# Tuning a minibinder against redox-active disulfide protein 2

The target, bacterial redox-active disulfide protein 2: MVEAEAAKTIAGVKVLGSGCAKCHALEDATRAALAELHMETTIDHVTDFSQIATYGVMTTPALVVDDKVVSYGKVLKKDEAKALIQKVRG

The starting design, a 91-residue minibinder: SLKFKDYLGKTFRVIAEDEDGDIEIVIVIPMITADGKRIIVVIDPPDGTAFIYRADPNNDDLEEQIERALNAWLKYKGKGALKSFEIELLN

The two are predicted to dock like this:
């Protein structure tokens, strides 16, 4: 029997950036990666630079997984996003 | 001289020339972060990517801070150092 505690609360996946085409491409690749990993696919897209800067990133678009910045300044392909998500979440 | 604190959230168009003669046109926005720190956001208009420069909290000279942000941004892009720039307040 798979136990209910295996469904750990996901702290969240965020894409940081102005909402440009590159931001949306990163979001799409990340969503596909999450789906392939059978994880929750909800992504918070943060566009307010006063908030974005608090993550310590130097450039956008950026990817945050469970409060860890895993990438910035590039658009990840699905498999790249998948690897980085797995590195954080195990 | 222009004071950083008087232009928070204001949008500037900047025409920057690097030491190699390359011209870059960017949008620059001085602002205060949610945790109270001064930054300058440099936005590359063709693709909308942004570079976040942490401004010196002890230097309220806006143009000097923009100069520093542009130099940092050019270095990040692998370009030559800043040679000159012009700014235009948009709103």
């Amino acid at each position: 029997m798979v136990e209910a505690e295996a469904a750990k609360t996901i702290a969240g996946v965020k894409v940081l950036g102005s909402g440009c085409a590159k931001c949306h491409a990163l979001e799409d690749a990340t969503r596909a990666a999450l789906a392939e990993l059978h994880m929750e696919t909800t992504i918070d897209h943060v566009t307010d630079f006063s908030q974005i800067a608090t993550y310590g990133v130097m450039t956008t678009p950026a990817l945050v997984v469970d409060d860890k910045v895993v990438s910035y300044g590039k658009v990840l392909k699905k498999d790249e996003a998948k690897a980085l998500i797995q590195k954080v979440r195990g | 001289s222009l004071k950083f604190k008087d232009y928070l959230g204001k949008t500037f168009r900047v025409i920057a020339e690097d030491e190699d003669g390359d011209i870059e046109i960017v949008i620059v926005i001085p602002m205060i972060t949610a945790d109270g720190k001064r930054i300058i956001v440099v936005i590359d208009p063709p693709d909308g990517t942004a570079f976040i420069y942490r401004a010196d909290p002890n230097n309220d000279d806006l143009e000097e801070q923009i100069e520093r942000a542009l130099n940092a941004w050019l270095k990040y892009k692998g370009k030559g150092a800043l040679k000159s720039f012009e700014i235009e307040l948009l709103n």

The site on the target includes a helical stretch from F49 to T54, the loop from G56 to T60 that follows it, and S18, C20 and K22 nearby. It offers hydrophobic side chains, backbone groups available for hydrogen bonding, and a positive charge.

Nothing here is measured: all structures and outcomes come from computational prediction. Mutations are always in the binder, and each design is built on and compared with the running best.

## 1. I40V+K77Q

Binder I40, in strand 3, and K77, in the helix, have no steady contact with the target. Does changing them matter?

Prediction: The pair is expected to help, and becomes the running best. Neither V40 nor Q77 makes a steady contact in this model, so the contacts do not explain the gain.

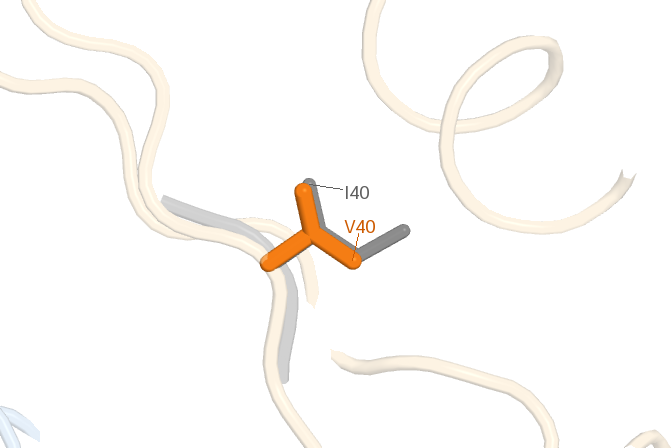
I40V, with the old side chain gray and the new one orange; target residues, blue in close-ups, are too distant to appear here. Throughout, dashed lines are the polar contacts of just the one model drawn; the text counts only contacts that most of the models share.

## 2. V41L+R54V

Binder V41, in strand 3, rests against target F49, while R54, in strand 4, hydrogen-bonds to the backbone of target A53 and V57. What do leucine and valine do here?

Prediction: They are expected to hurt, and are dropped. L41 still meets target F49, but V54 loses touch with the target. A likely cost is that valine's short side chain cannot replace arginine's hydrogen bonds.

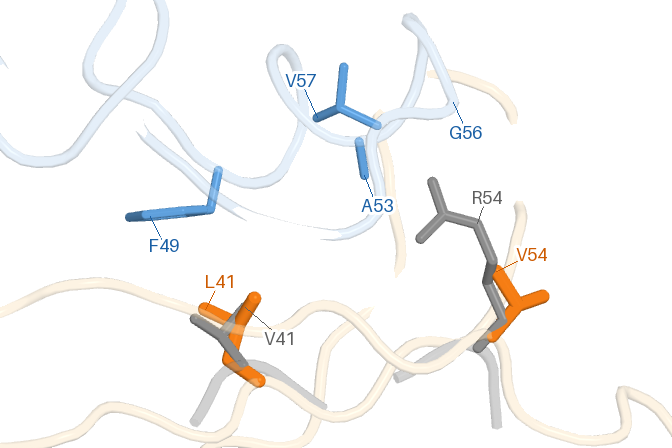
V41L and R54V with target F49, A53, G56 and V57.

## 3. A34L+K83V

Binder loop residue A34 shares a backbone hydrogen bond with target S50, and K83, in strand 5, has no steady contact. How do more hydrophobic residues fare?

Prediction: Little change is expected, and the running best stays. L34 keeps the backbone bond and adds contact with target S50 and Q51, polar residues that probably offer leucine little reward.

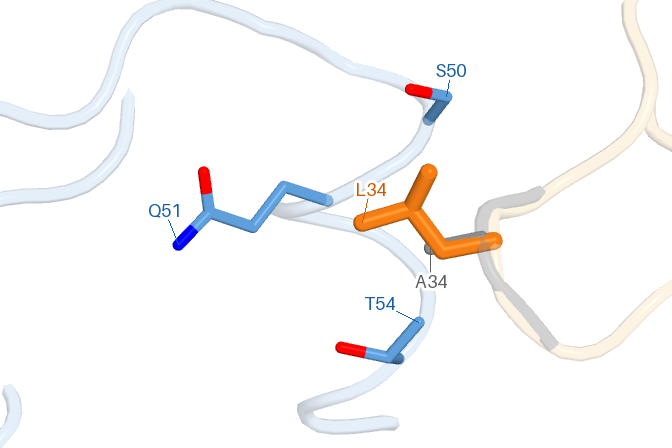
A34L with target S50, Q51 and T54.

## 4. T49L+Y76L

Binder loop residue T49 lies against target K22, and Y76 reaches from the helix to target M58 and T59. Can leucine do both jobs?

Prediction: This is expected to hurt badly, and is discarded. L49 still touches target K22, but L76 has no steady contact. Losing the tyrosine's reach is a plausible cause, though T49L may contribute.

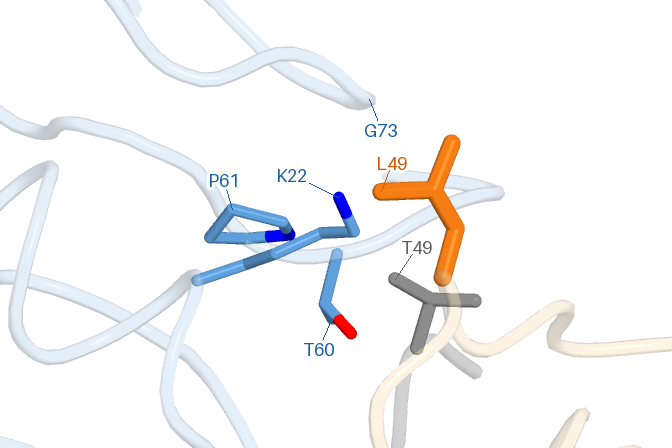
T49L with target K22, T60, P61 and G73.

## 5. D47N+A50L

In one binder loop, D47 forms a salt bridge with target K22, while A50 touches target F49 and hydrogen-bonds through its backbone to target T60. What follows from less charge and more bulk?

Prediction: The mutations are expected to hurt greatly, so neither is kept. N47 only grazes target C20 and K22. L50 keeps its backbone bonds, but binder V41 and I52 lose contact with target F49. Both the lost charge and crowding could be responsible.

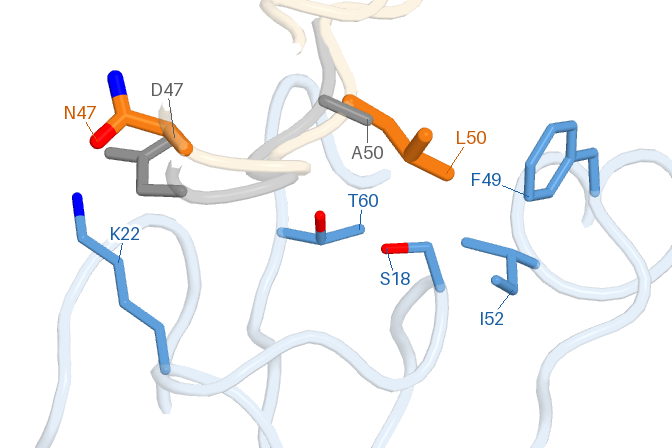
D47N and A50L with target S18, K22, F49, I52 and T60.

## 6. T49S+R54W

Binder T49 touches target K22, and R54 bonds to the backbone of target A53 and V57. What happens with a small serine and a broad tryptophan?

Prediction: The expected result is a draw, leaving the running best in place. S49 only brushes target K22 and T60. W54 lies against target A53, G56 and V57, and this packing may offset the lost hydrogen bonds.

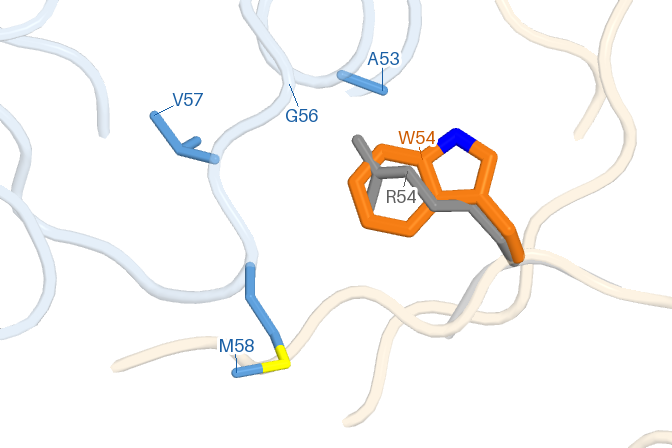
R54W with target A53, G56, V57 and M58.

## 7. I25T+R54Y

Binder I25, in strand 2, has no steady contact, while R54 bonds to the backbone of target A53 and V57. How do threonine and tyrosine compare?

Prediction: They are expected to help, and both are carried forward. Y54 keeps the hydrogen bonds and also lies against target A53, G56 and V57. With T25 still off the interface, the likelier reason is that tyrosine combines a ring with a hydroxyl donor. Nearby, binder A34 and D35 settle against the target helix.

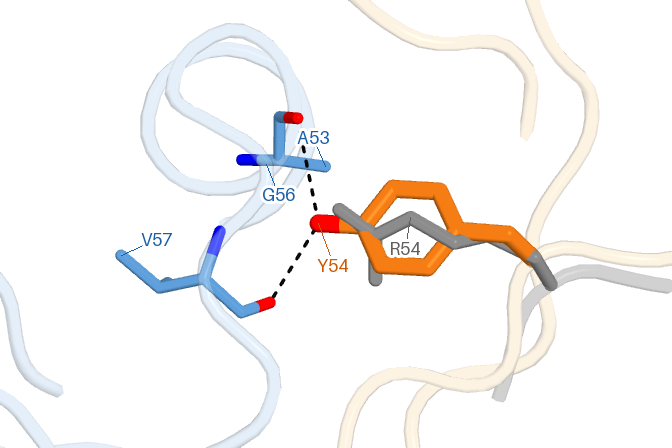
R54Y with target A53, G56 and V57.

## 8. A34L+D47A

Binder A34 now touches target S50 and Q51, and D47 pairs with target K22. What if the first grows and the second shrinks?

Prediction: This is expected to hurt severely, and is set aside. L34 preserves alanine's contacts, whereas A47 loses the salt bridge and just skims target C20. Since A34L appears tolerated in design 3, suspicion falls on D47A.

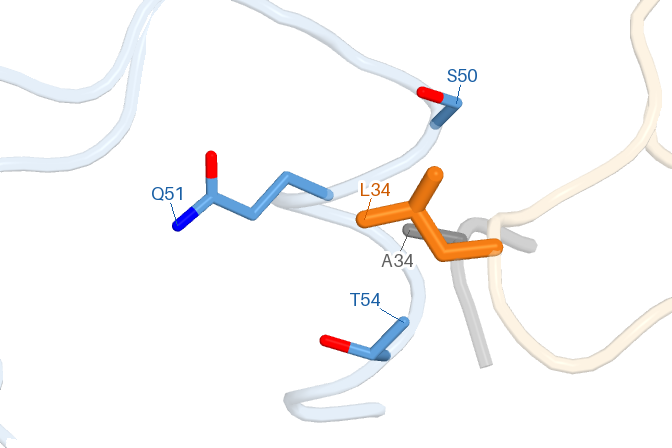
A34L beside target S50, Q51 and T54.

## 9. M31V+F51H

Binder M31, in strand 2, meets target F49 and S50, while F51, in strand 4, leans on target M58. Can valine and histidine stand in?

Prediction: The swap is expected to hurt a great deal, and is dropped. V31 keeps the same partners, but H51 contacts target T59 instead of M58. A polar ring may suit this patch poorly, or the shorter V31 may fit less snugly.

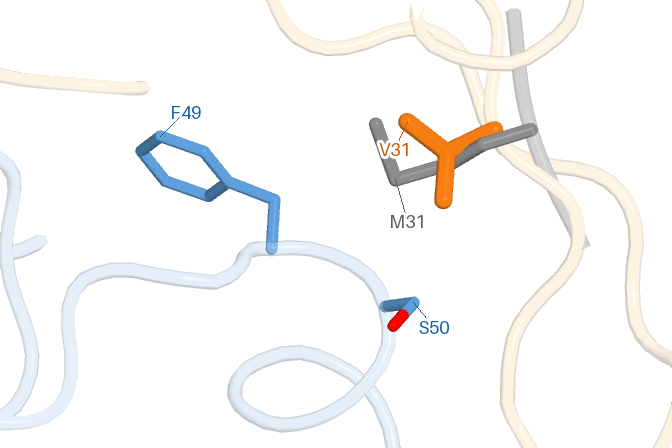
M31V with target F49 and S50.

## 10. D35T+I52M

Binder loop residue D35 touches target T54. Binder I52, in strand 4, touches target A53 and shares a backbone bond with target M58. What do threonine and methionine bring?

Prediction: They are expected to hurt heavily, and the running best stands. T35 still meets target T54. M52 keeps the backbone bond but trades target A53 for target F49, I52, V57 and T59. Binder M31 and A34 lose some packing, so the longer side chain may shift the fit.

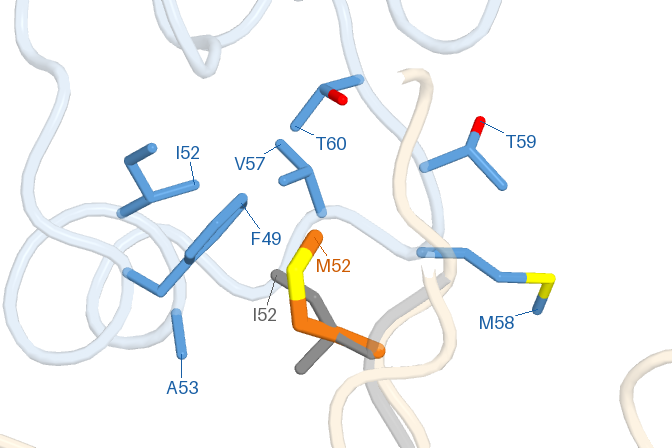
Binder I52M with target F49, I52, A53, V57, M58, T59 and T60.

## 11. I29V+T33G

Binder I29, in strand 2, grazes target F49, and loop residue T33 sits against target A53. What does trimming both do?

Prediction: Trimming is expected to hurt, and is not kept. V29 has no steady contact, and G33 only brushes target S50. Glycine removes the side chain that meets target A53 and may also loosen the loop.

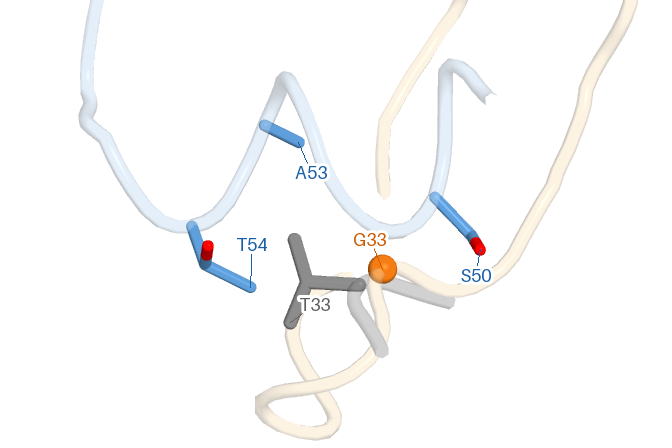
T33G with target S50, A53 and T54.

## 12. Y54S+Y76V

Binder Y54 covers target A53, G56 and V57, and Y76 covers target M58 and T59. Can smaller residues serve?

Prediction: This design is expected to hurt binding sharply, and is discarded. S54 makes no steady contact, and V76 scarcely reaches target M58. Serine has a hydroxyl, but is probably too short to deliver it to the target backbone.

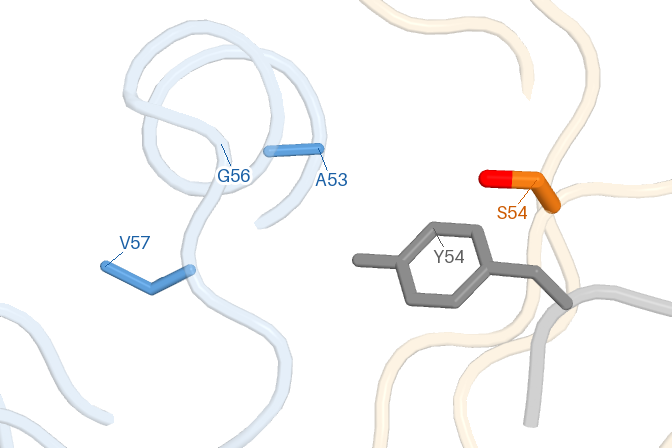
Y54S with target A53, G56 and V57.

## 13. V40M+D47T

In the running best, binder V40 touches target A53, and D47 pairs with target K22. How do methionine and threonine fare?

Prediction: Together they are expected to hurt badly, so neither stays. M40 loses its contact, and T47 merely skims target C20. The missing salt bridge and a poor fit for the longer methionine may both count.

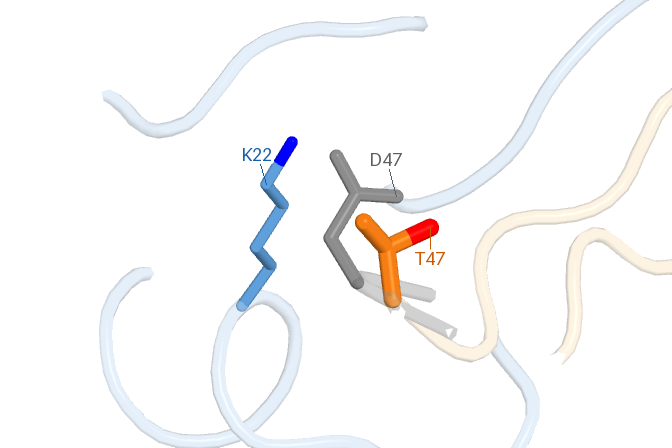
D47T with target K22.

## 14. D47N+Y54E

Binder D47 pairs with target K22, while Y54 engages target A53, G56 and V57. What if the negative charge moves from position 47 to 54?

Prediction: The move is expected to hurt greatly, and is rejected. N47 hardly reaches target K22, and E54 has no steady contact. Glutamate has no ring and normally cannot donate a side-chain hydrogen bond, which probably compounds the lost salt bridge.

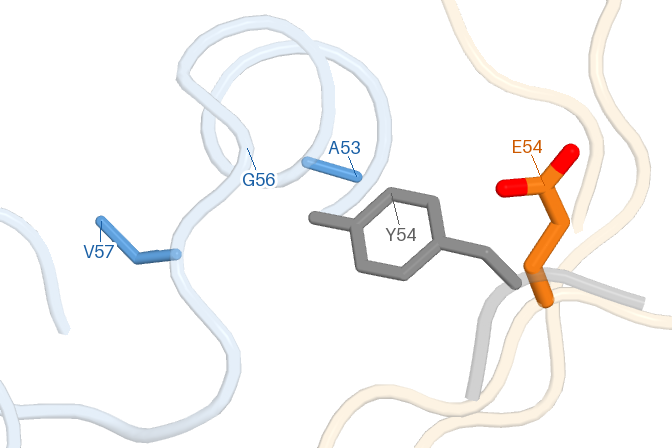
Y54E with target A53, G56 and V57.

## 15. D44L+F51V

Binder D44, in strand 3, touches target F49, and F51 touches target M58. What happens when both become aliphatic?

Prediction: No clear difference is expected, and the running best stays. L44 makes only glancing contact with target S18 and F49, as V51 does with target M58 and T59. The ring at 51 thus seems dispensable, unless D44L compensates in a way the contacts do not show.

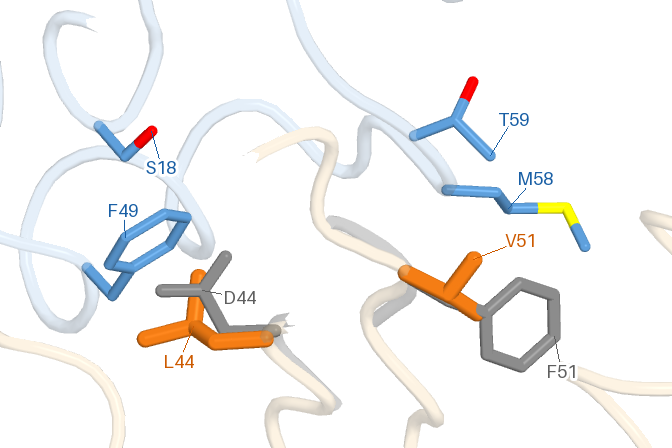
D44L and F51V with target S18, F49, M58 and T59.

## 16. A34Q+V40I

Binder A34 meets target S50 and Q51, and V40 meets target A53. What comes of adding glutamine and restoring the original isoleucine?

Prediction: The combination is expected to hurt severely, and is dropped. Q34 retains alanine's contacts, but I40 loses target A53, and binder V42 and D44 lose target F49. Extra bulk at 40 may disturb strand 3, consistent with design 1.

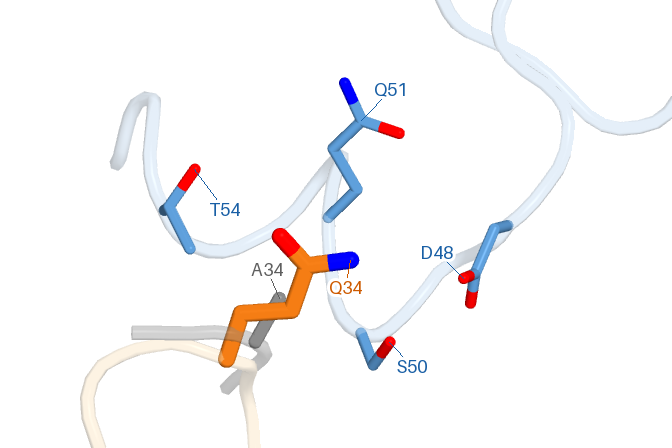
A34Q with target D48, S50, Q51 and T54.

## 17. T33S+V40L

Binder T33 and V40 both rest against target A53. Do conservative replacements make a difference?

Prediction: They are expected to hurt, and neither is kept. L40 holds its contact, but S33 only brushes target S50, A53 and T54. Target A53 also loses its contact with binder I52 and its hydrogen bond with binder Y54, suggesting a patch sensitive to shape.

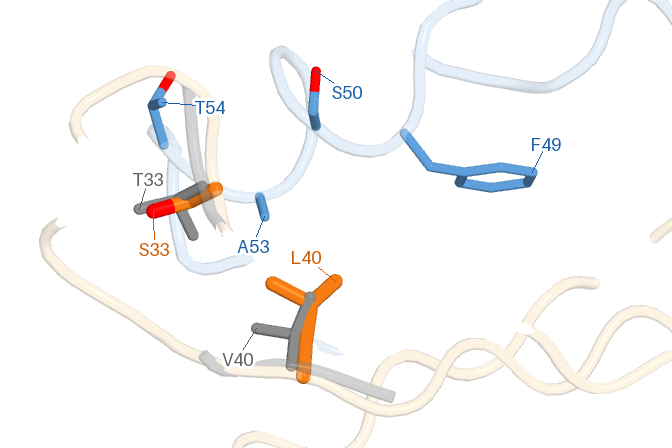
T33S and V40L with target F49, S50, A53 and T54.

## The final design

Design 7 is the overall best, carrying I25T+V40 in place of I25 and I40, along with R54Y+K77Q. It is predicted to bind far better than the start, with a confidently modelled interface.

Its sequence: SLKFKDYLGKTFRVIAEDEDGDIETVIVIPMITADGKRIVVVIDPPDGTAFIYYADPNNDDLEEQIERALNAWLKYQGKGALKSFEIELLN

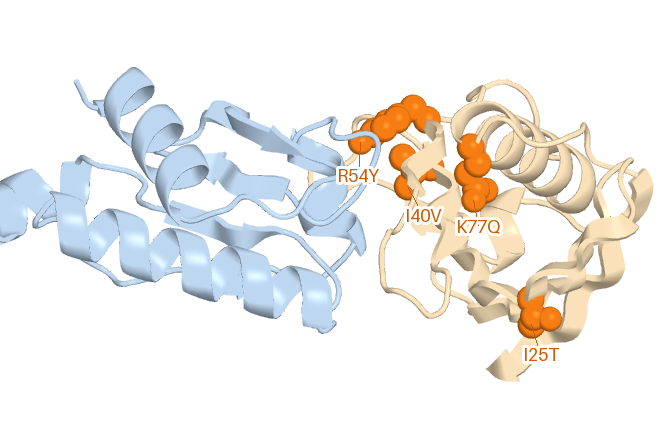
The final complex, with the target pale blue, the binder pale orange and the changed side chains as orange spheres.

## What this target wants

Because the mutations come in pairs, preferences at single positions are inferences. The predictions favor aspartate at binder position 47 to pair with target K22, tyrosine at 54 to combine packing with hydrogen bonds around target A53 to V57, and tyrosine at 76 to reach target M58 and T59.

They also favor compact, branched binder residues around target A53, namely T33, V40 and I52, while the backbones of binder A34, A50 and I52 bond to target S50, T60 and M58.

The changes to avoid, on these predictions, are neutralizing binder position 47, shortening 33, 54 or 76, and enlarging 40, 50 or 52, even when a larger side chain touches more of the target.